The target is a WYL domain-containing protein, possibly just one domain of it.

Target sequence: MLGLFKRSIESKQKIIIFYIDSDNKLTERYIRVIEIKENSILAYCFYRKQVRTFNMENILSAGKVRKKVVS

The site lies mostly on its strands, where hydrophobic Phe18, Ile20, Leu26 and Leu60 mix with charged Lys25, Glu28 and Arg29. A helix contributes Glu57, and loops add Tyr47, Arg48 and a basic stretch from Arg66 to Lys68.

The binder is an antibody Fv whose heavy chain (HC) and light chain (LC) are each numbered sequentially. Residues without a chain label belong to the target.

Starting design: VH: QVQLQQSGPRLVRPSQTLSLTCAISGDSVTNSRYLWSWIRQSPSRGLEWLGRTFYHKRWRDDYAVSVKSRITVNPDTSRNQFTLQLNSVTPEDTALYYCARDDLFSEYYPGRAYYWGQGTLVTVSS VL: QSALTQPASVSGSPGQSITISCTGTSSDDGYGDSFSWYQQHPDKAPKVLLYEVSNRPSGVSSRFSGSKSGNTASLTISGLQAEDQADYHCSSNSETDGEVFGGGTKLTVL

In silico complex, binder last:
């Protein structure tokens, strides 16, 4: 998981996380990681169009965005 | 080889509680990789995701807004199963009910229903 | 609310190509690539046909393809076969409502 966050910072790559919000809802978030902190990440959230802090303990999984534009 | 086997009554009276069980074989309900979901299907409303339970530091639940006030999804670790309770049912709750397992760490479609139970047709009628 | 609109039915002859549309109401930034398609034969549970708009799971025929333009995802079935006669459901995940499904499309092979 940390390796994907580091690559997102370095390449400015959009990634997907599954995140538990304060209402216990599990949501799919498209983000670009800006900074990795001790217990959180600072990231641009594409849906909200703003920078947000995501607590590491609430990130269940993360993955690459796969875009197939060719045939 | 995960298999999901459903059981429960097929007829429920209006205002009563609909209760269904999904037994898991080939995996554990406590596996934090997975989400354990209920989905229903009716001719008038199509497929509807109802809710799920999963383990992340503690047991958690996540319910669709349309049923949030009436639904409970519970794990049963001793029997390796999970259950659906839907309170105060009406004829609009008549549907084919499926349990399903979603995989959070799937490389291809994380958070999608991968394995489905066989379906249970529940009729709500007086 | 159903956020995804599909035609109720579509038909085609063997060997033809057909396209089923799925139109959402949400913005295209942030989760525009979350569209999936399920195939459902009578008396069977749905199975994933396409995910993230156009990706096929292993074992799904290349006759099934997907695309997206704006809020509209499209499933195309080329070389239509009798076995393709089934119900087809689109879905999308959102930040607020989990997985949302379209109303389904019945495909009849003539």
């Amino acid at each position: 998981m940390l390796g994907l966050f580091k690559r997102s910072i370095e390449s400015k790559q959009k990634i997907i996380i599954f995140y538990i919000d304060s209402d216990n809802k599990l949501t799919e978030r498209y983000i670009r990681v800006i900074e990795i902190k001790e217990n959180s990440i600072l990231a641009y959230c594409f849906y909200r169009k703003q920078v947000r802090t995501f607590n590491m303990e609430n990130i269940l999984s993360a993955g690459k965005v796969r875009k197939k534009v060719v045939s | 080889q995960v298999q999901l086997q459903q059981s429960g009554p097929r007829l429920v009276r209006p205002s009563q509680t609909l209760s269904l069980t999904c037994a898991i074989s080939g995996d554990s309900v406590t596996n934090s990789r997975y989400l354990w979901s209920w989905i229903r299907q009716s001719p008038s409303r199509g497929l509807e995701w109802l809710g799920r339970t999963f383990y992340h530091k503690r047991w958690r639940d996540d319910y669709a807004v349309s049923v949030k006030s009436r639904i409970t999804v519970n794990p049963d670790t001793s029997r390796n199963q999970f259950t659906l309770q839907l309170n105060s049912v009406t004829p609009e709750d008549t549907a084919l009910y499926y349990c399903a397992r979603d995989d959070l760490f799937s490389e291809y479609y994380p958070g999608r229903a991968y394995y489905w139970g066989q379906g249970t047709l529940v009729t709500v009628s007086s | 609310q159903s956020a995804l609109t599909q035609p109720a039915s579509v038909s085609g002859s063997p060997g033809q190509s057909i396209t089923i549309s799925c139109t959402g109401t949400s913005s295209d930034d942030g989760y525009g690539d979350s569209f999936s398609w399920y195939q459902q034969h009578p008396d069977k549970a749905p199975k994933v046909l396409l995910y993230e708009v156009s990706n096929r799971p292993s074992g799904v025929s290349s006759r099934f393809s997907g695309s997206k333009s704006g809020n509209t995802a499209s499933l195309t079935i080329s070389g239509l076969q009798a076995e393709d006669q089934a119900d087809y459901h689109c879905s999308s995940n959102s930040e607020t409502d989990g997985e949302v499904f379209g109303g389904g499309t019945k495909l009849t092979v003539l």

The structures and binding effects here are all model predictions, so experiments might show something different. Each step alters the template, meaning the best design so far.

Step 1. What follows from changing HC glycine 111 to threonine in CDR-H3 and LC aspartate 33 to glycine in CDR-L1?

Result: By the model, binding is about as likely as before, so the template stays. HC position 111 grazes Phe18 either way, while LC Gly33 still brushes Tyr30 but no longer Val65. The pose shifts and CDR-H3 gains contacts with Lys64 and Arg66, to no net benefit.

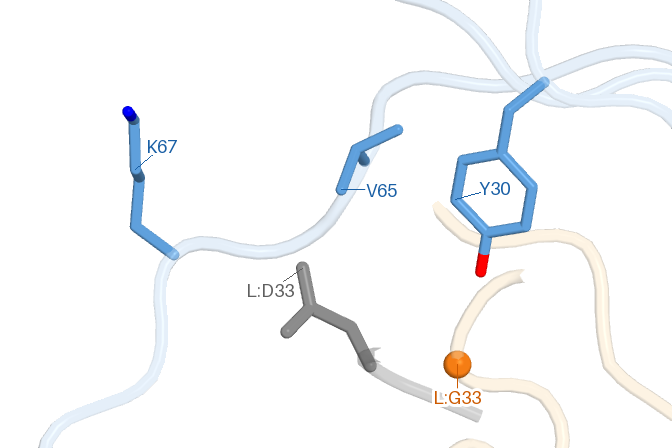
LC aspartate 33 to glycine, with the old side chain gray, the new residue orange, and target Tyr30, Val65 and Lys67 blue. The close-ups each come from a single predicted structure, whose polar contacts are dashed; some don't hold up in repeat predictions, and the text doesn't count them.

Step 2. How does the design fare with LC tyrosine 31 to valine in CDR-L1 and LC serine 54 to tryptophan in CDR-L2?

Result: The model sees little difference, and neither is kept. LC Val31 gives up a faint contact with Tyr30. The broad ring of LC Trp54 rests against Lys68, which serine only skims, so added packing does not guarantee a better design.

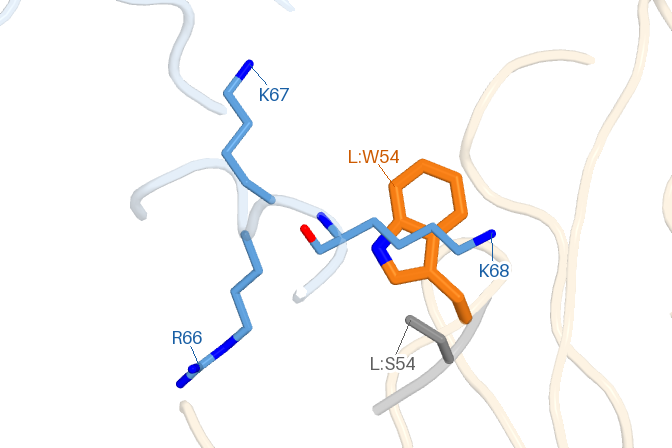
LC serine 54 to tryptophan, with target Arg66, Lys67 and Lys68.

Step 3. What about HC proline 110 to tyrosine in CDR-H3 with LC glutamate 95 to threonine in CDR-L3?

Result: This design is less likely to bind, by the model, and is dropped. In the template, HC Pro110 lies against Phe18, while LC Glu95 meets Arg29 and Tyr47 and forms a salt bridge with Arg48. The variant cannot be placed reliably, leaving the cause unclear.

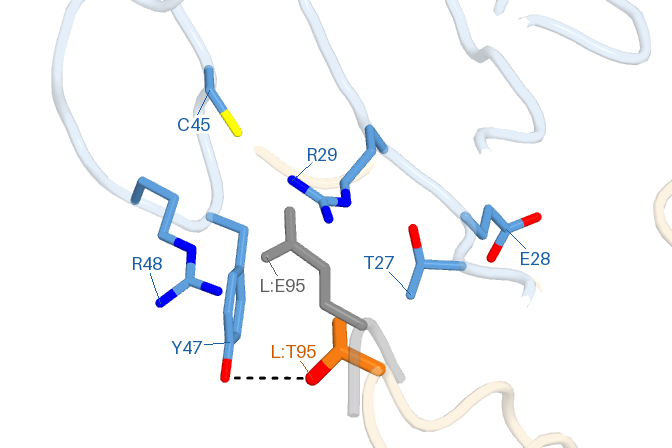
LC glutamate 95 to threonine, near target Arg29, Tyr47 and Arg48.

Step 4. What happens when HC arginine 60 to glutamine, in CDR-H2, accompanies HC proline 110 to leucine?

Result: The model rates binding less likely, and the template stands. HC Arg60 leans on Ile20 and hydrogen-bonds to Asn24. A shorter glutamine may not manage both, but the new pose is uncertain and the HC Pro110 contact with Phe18 is also at stake.

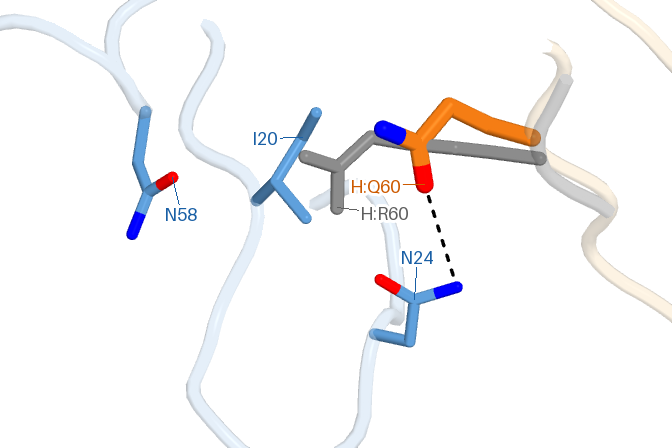
HC arginine 60 to glutamine, with target Ile20, Asn24 and Asn58.

Step 5. What comes of HC tyrosine 108 to glycine in CDR-H3 plus LC aspartate 29 to valine in CDR-L1?

Result: The modelled chance of binding hardly moves, nor does the template change. HC Tyr108 only brushes Arg66, as LC Asp29 does Tyr47, and neither replacement holds a steady contact. These fringe contacts seem dispensable, or are offset by new LC packing against Phe46 and Arg66.

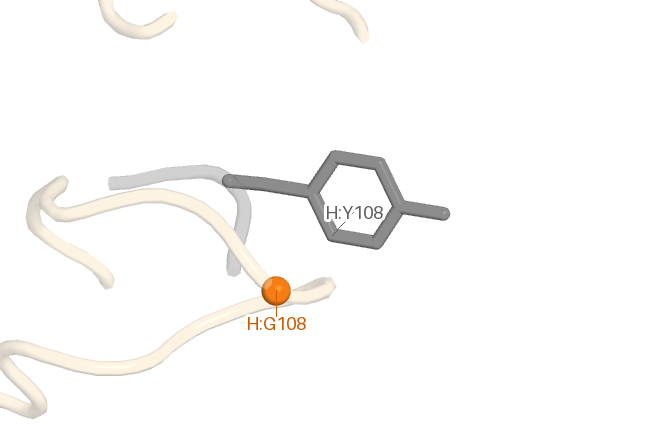
HC tyrosine 108 to glycine, with the old binder laid onto the new pose and no target residue close enough to draw.

Step 6. Where do HC proline 110 to glutamine and LC aspartate 33 to glutamate lead?

Result: The model finds the design about equally likely to bind, and it is set aside. HC Gln110 lets go of Phe18, while the longer LC Glu33 just reaches Arg66 as well as Tyr30 and Val65. The proline's packing therefore appears inessential.

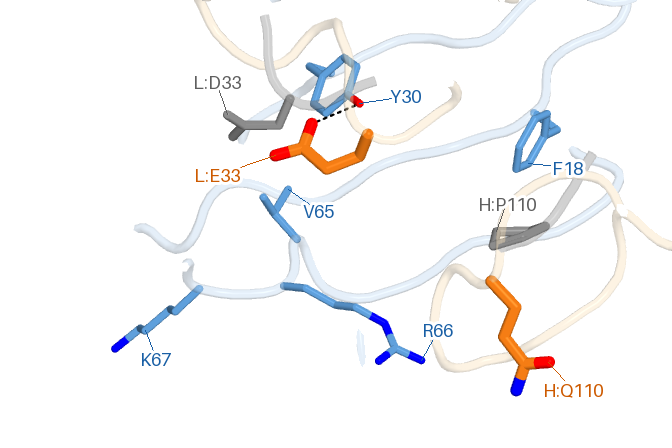
LC aspartate 33 to glutamate and HC proline 110 to glutamine, with target Phe18, Tyr30, Val65 and Arg66.

Step 7. What if LC aspartate 33 to glutamate comes with LC asparagine 55 to aspartate, in CDR-L2?

Result: Predicted binding is essentially unchanged, and the template remains. LC Glu33 now settles against Tyr47, and LC Asp55 turns a glancing contact with Arg66 into packing. An acid should suit that basic stretch, yet the pair shows no advantage.

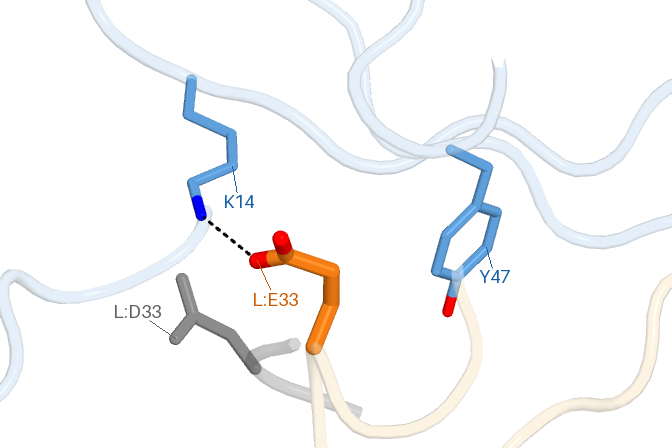
LC aspartate 33 to glutamate, with target Lys14 and Tyr47 and the old binder laid onto the new pose.

Step 8. How does CDR-H2 take HC arginine 52 to asparagine and HC phenylalanine 54 to tryptophan?

Result: Binding becomes less likely, by the model, so both are discarded. HC Arg52 lies along Leu26 and hydrogen-bonds to its backbone, and HC Phe54 nestles among Ile20, Leu26 and Leu60. Asparagine may be too short or tryptophan too bulky, though no dependable pose emerges to tell.

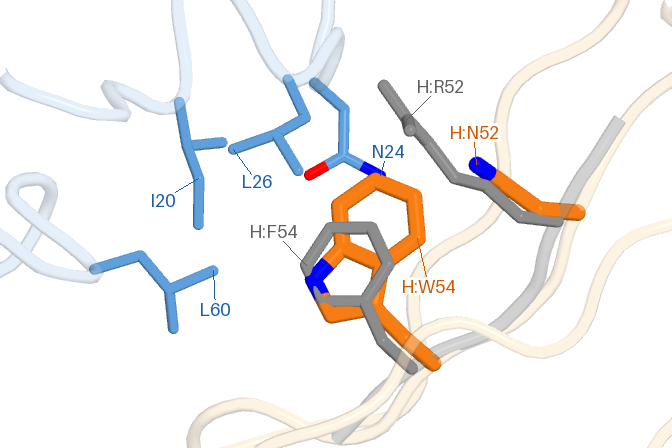
HC phenylalanine 54 to tryptophan and HC arginine 52 to asparagine, with target Ile20, Asn24, Leu26 and Leu60.

Step 9. What is the effect of HC threonine 30 to serine in CDR-H1 with LC glutamate 95 to aspartate?

Result: In the model, this roughly ties with the template, which stays. HC position 30 has no lasting contact in either form. LC Asp95 loses the packing against Arg29 but keeps Tyr47 and the Arg48 salt bridge, so a shorter acid appears sufficient.

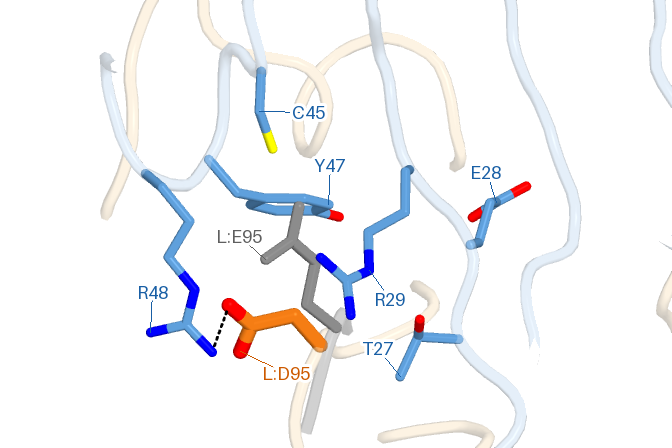
LC glutamate 95 to aspartate, beside target Arg29, Tyr47 and Arg48.

Step 10. And LC glycine 30 to lysine in CDR-L1, together with LC glutamate 95 to tryptophan?

Result: The design is about as likely to bind, by the model, and is not adopted. LC Lys30 merely grazes Tyr47. LC Trp95 cannot form a salt bridge but spreads over Thr27, Arg29, Tyr47 and Arg48, suggesting that surface contact can stand in for charge here.

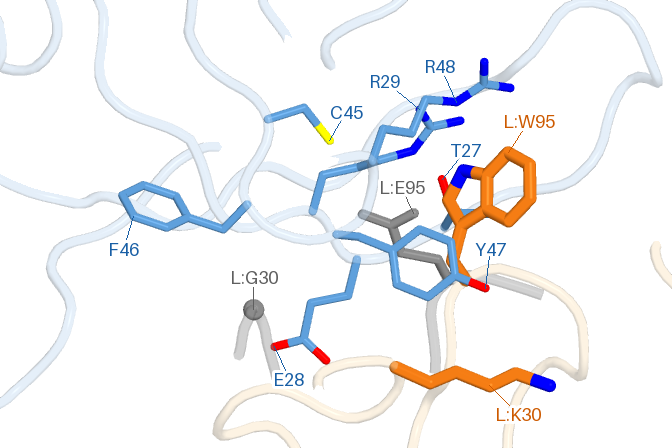
LC glutamate 95 to tryptophan and LC glycine 30 to lysine, with target Thr27, Arg29, Tyr47 and Arg48.

Step 11. What do HC histidine 56 to isoleucine, in CDR-H2, and LC glutamate 95 to leucine do?

Result: They leave the design less likely to bind, by the model, and are dropped. HC His56 touches Ile20 and Leu60 and hydrogen-bonds to the Glu57 backbone. An isoleucine side chain cannot make that bond, nor can leucine form a salt bridge with Arg48. Either loss might matter, but the variant's placement is too uncertain to say.

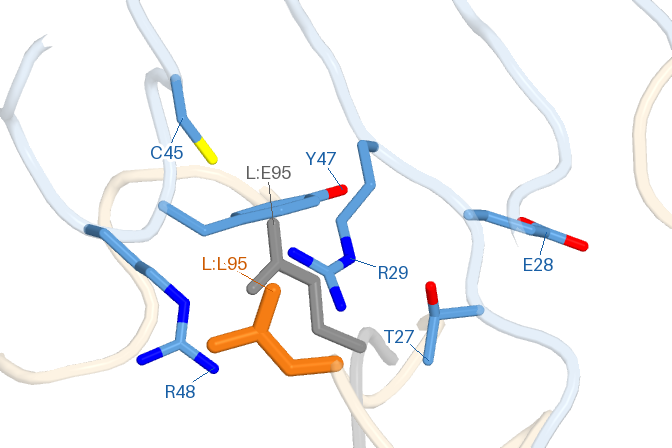
LC glutamate 95 to leucine, near target Arg29, Tyr47 and Arg48.

Step 12. How about HC arginine 60 to serine with HC leucine 104 to tyrosine, in CDR-H3?

Result: The model judges binding far less likely, and the template holds. HC Leu104 sits against Phe18 and Leu60, its backbone hydrogen-bonded to Ser61. Tyrosine may crowd that spot, and serine may fall short of Ile20 and Asn24. Without a trustworthy pose, both remain inferences.

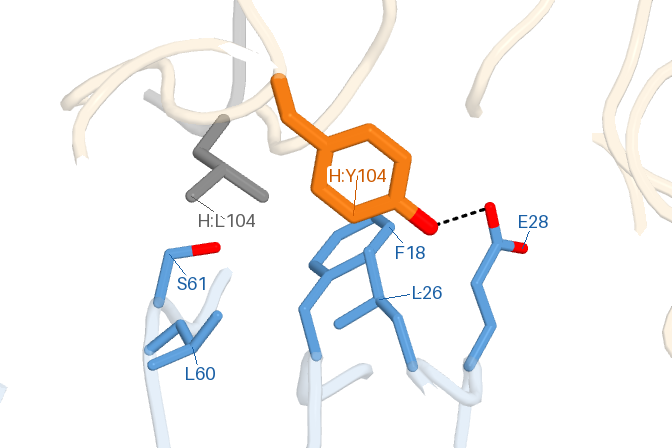
HC leucine 104 to tyrosine, with target Phe18, Leu60 and Ser61.

Step 13. What happens with HC phenylalanine 54 to tyrosine and HC proline 110 to leucine?

Result: This design is more likely to bind, by the model, and becomes the template. HC Tyr54 keeps a ring against Ile20 and Leu60, HC Leu110 packs against Ile16 instead of Phe18, and the LC Asp33 backbone gains a hydrogen bond to Tyr30. The same leucine appears in the losing pair of step 4, so the accompanying substitution evidently matters.

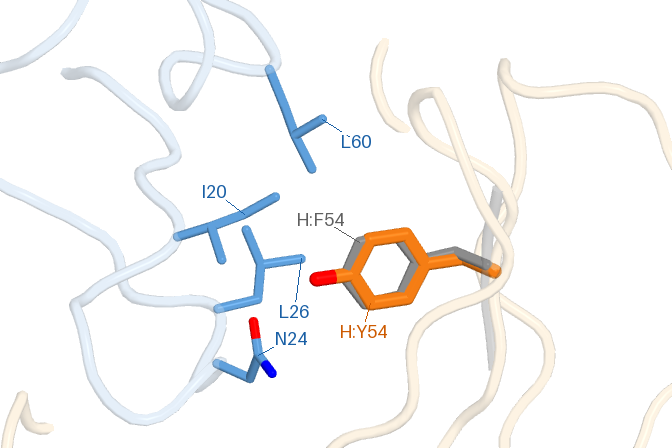
HC phenylalanine 54 to tyrosine, among target Ile20, Asn24, Leu26 and Leu60.

Step 14. What follows from HC aspartate 102 to isoleucine in CDR-H3 and LC asparagine 93 to alanine in CDR-L3?

Result: By the model, binding is far more likely, and both enter the template. HC position 102 has no steady target contact before or after, while LC Ala93 packs against Glu28, which asparagine only skims in the preceding template. The pose shifts: LC Glu95 stops packing against Arg29, and hydrogen bonds involving backbone atoms join HC Tyr63 to Lys25, LC Asp28 to Lys49 and LC Tyr31 to Glu28. The small alanine may allow a closer fit, or isoleucine may reshape its loop.

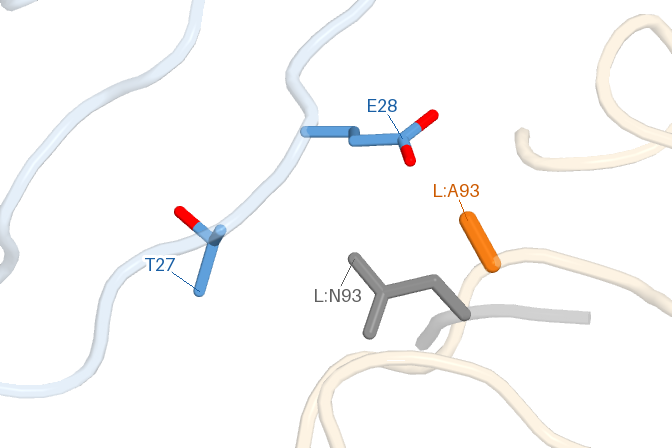
LC asparagine 93 to alanine, with target Thr27 and Glu28.

Step 15. Where do HC tyrosine 54 to lysine and HC arginine 112 to asparagine, in CDR-H3, take the design?

Result: It is far less likely to bind, by the model, and is rejected. In the current template, HC Tyr54 covers Ile20, Leu26 and Leu60, and HC Arg112 forms a salt bridge with Glu28. HC Lys54 loses Ile20 and puts a charged residue against the leucines, while HC Asn112 loses the bridge. Either could explain the fall.

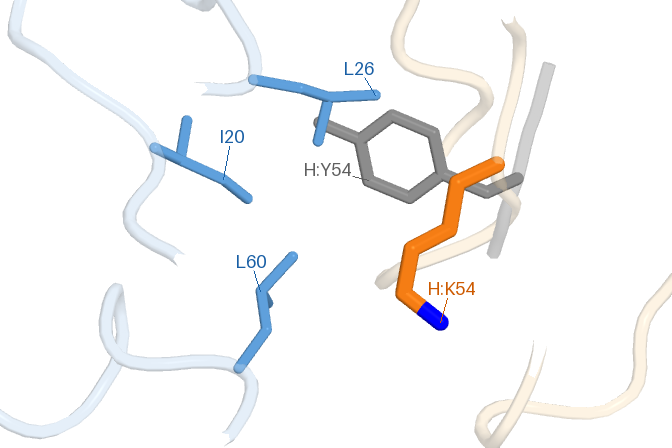
HC tyrosine 54 to lysine, with target Ile20, Leu26 and Leu60.

Step 16. What comes of HC leucine 104 to threonine and HC leucine 110 to histidine?

Result: The modelled likelihood of binding stays about level, and neither is retained. HC Thr104 preserves the contacts with Phe18, Leu60 and Ser61, so a compact side chain seems adequate. HC His110 meets Ile16 and Gly63 more closely than leucine, while elsewhere the salt bridge from HC Lys57 to Glu57 disappears.

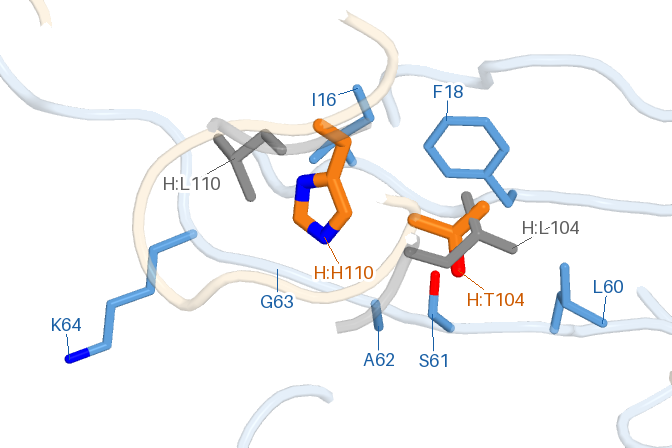
HC leucine 104 to threonine and HC leucine 110 to histidine, with target Ile16, Phe18, Leu60, Ser61 and Gly63.

Step 17. What about HC tyrosine 34 to valine in CDR-H1 with LC threonine 96 to lysine in CDR-L3?

Result: The model makes this design less likely to bind, so the template stays. HC position 34 holds no steady contact either way, and LC Lys96 retains the backbone hydrogen bond to Lys25. These contacts do not explain the decline. It may be indirect, since HC Tyr54 leaves Ile20 and LC Tyr31 loses its bond to Glu28.

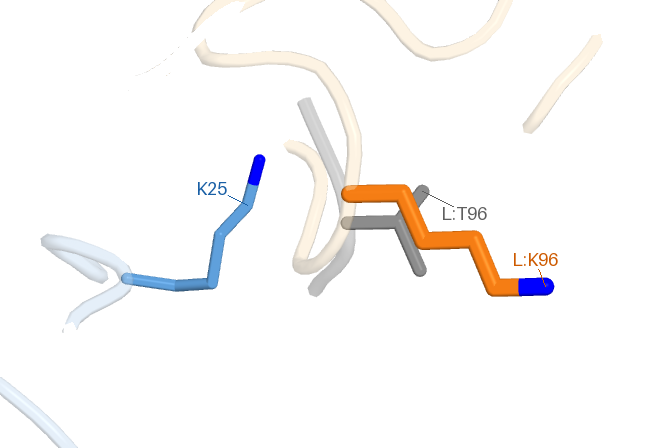
LC threonine 96 to lysine, beside target Lys25.

Step 18. How does the design respond to HC leucine 35 to tryptophan in CDR-H1 and LC asparagine 55 to tyrosine?

Result: Binding is far less likely, by the model, and the pair is discarded. HC Trp35 keeps Leu26 and adds Phe18, and LC Tyr55 lies more fully against Arg66. However, HC Tyr54 loses Ile20, HC Lys57 stops packing against Glu57, and HC Asp62 loses its bond to the Leu26 backbone. The extra bulk may unseat these contacts.

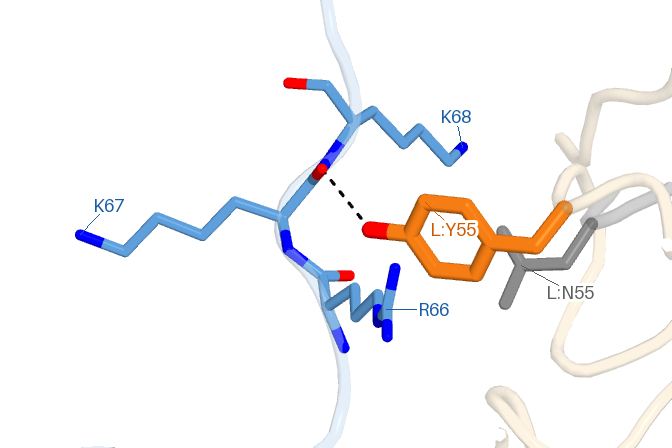
LC asparagine 55 to tyrosine, with target Arg66, Lys67 and Lys68.

The best design overall comes from step 14 and carries HC Tyr54, HC Ile102, HC Leu110 and LC Ala93. By the model, it is far more likely to bind than the start, with moderate confidence in its interface.

Final design: VH: QVQLQQSGPRLVRPSQTLSLTCAISGDSVTNSRYLWSWIRQSPSRGLEWLGRTYYHKRWRDDYAVSVKSRITVNPDTSRNQFTLQLNSVTPEDTALYYCARIDLFSEYYLGRAYYWGQGTLVTVSS VL: QSALTQPASVSGSPGQSITISCTGTSSDDGYGDSFSWYQQHPDKAPKVLLYEVSNRPSGVSSRFSGSKSGNTASLTISGLQAEDQADYHCSSASETDGEVFGGGTKLTVL

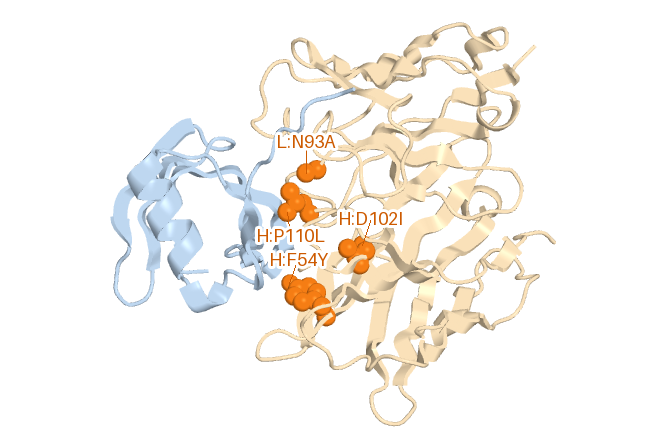
The whole final complex, with the target pale blue, the binder pale orange and side chains that differ from the start as orange spheres.

What does this target want from a binder? Since the substitutions come in pairs, lessons about single positions are tentative. The predictions favor covering Phe18, Ile20, Leu26 and Leu60 with well-fitted side chains: leucine at HC 35, a single aromatic ring at HC 54, histidine at HC 56, and leucine or threonine at HC 104. Around that patch, they favor long basic residues, with HC Arg52 bonding to the Leu26 backbone, HC Arg60 to Asn24, HC Lys57 to Glu57 and HC Arg112 to Glu28.

They also favor a small residue at LC 93 together with isoleucine at HC 102, in a pose supported by backbone hydrogen bonds. LC 95 accepts an acid or tryptophan beside Tyr47 and Arg48, and HC 110 tolerates several side chains, while extra contact with Arg66 to Lys68 brings no evident gain. The predictions advise against bulkier rings at HC 35, 54 or 104, a positive charge at HC 54, and shortening the HC arginines around the hydrophobic patch.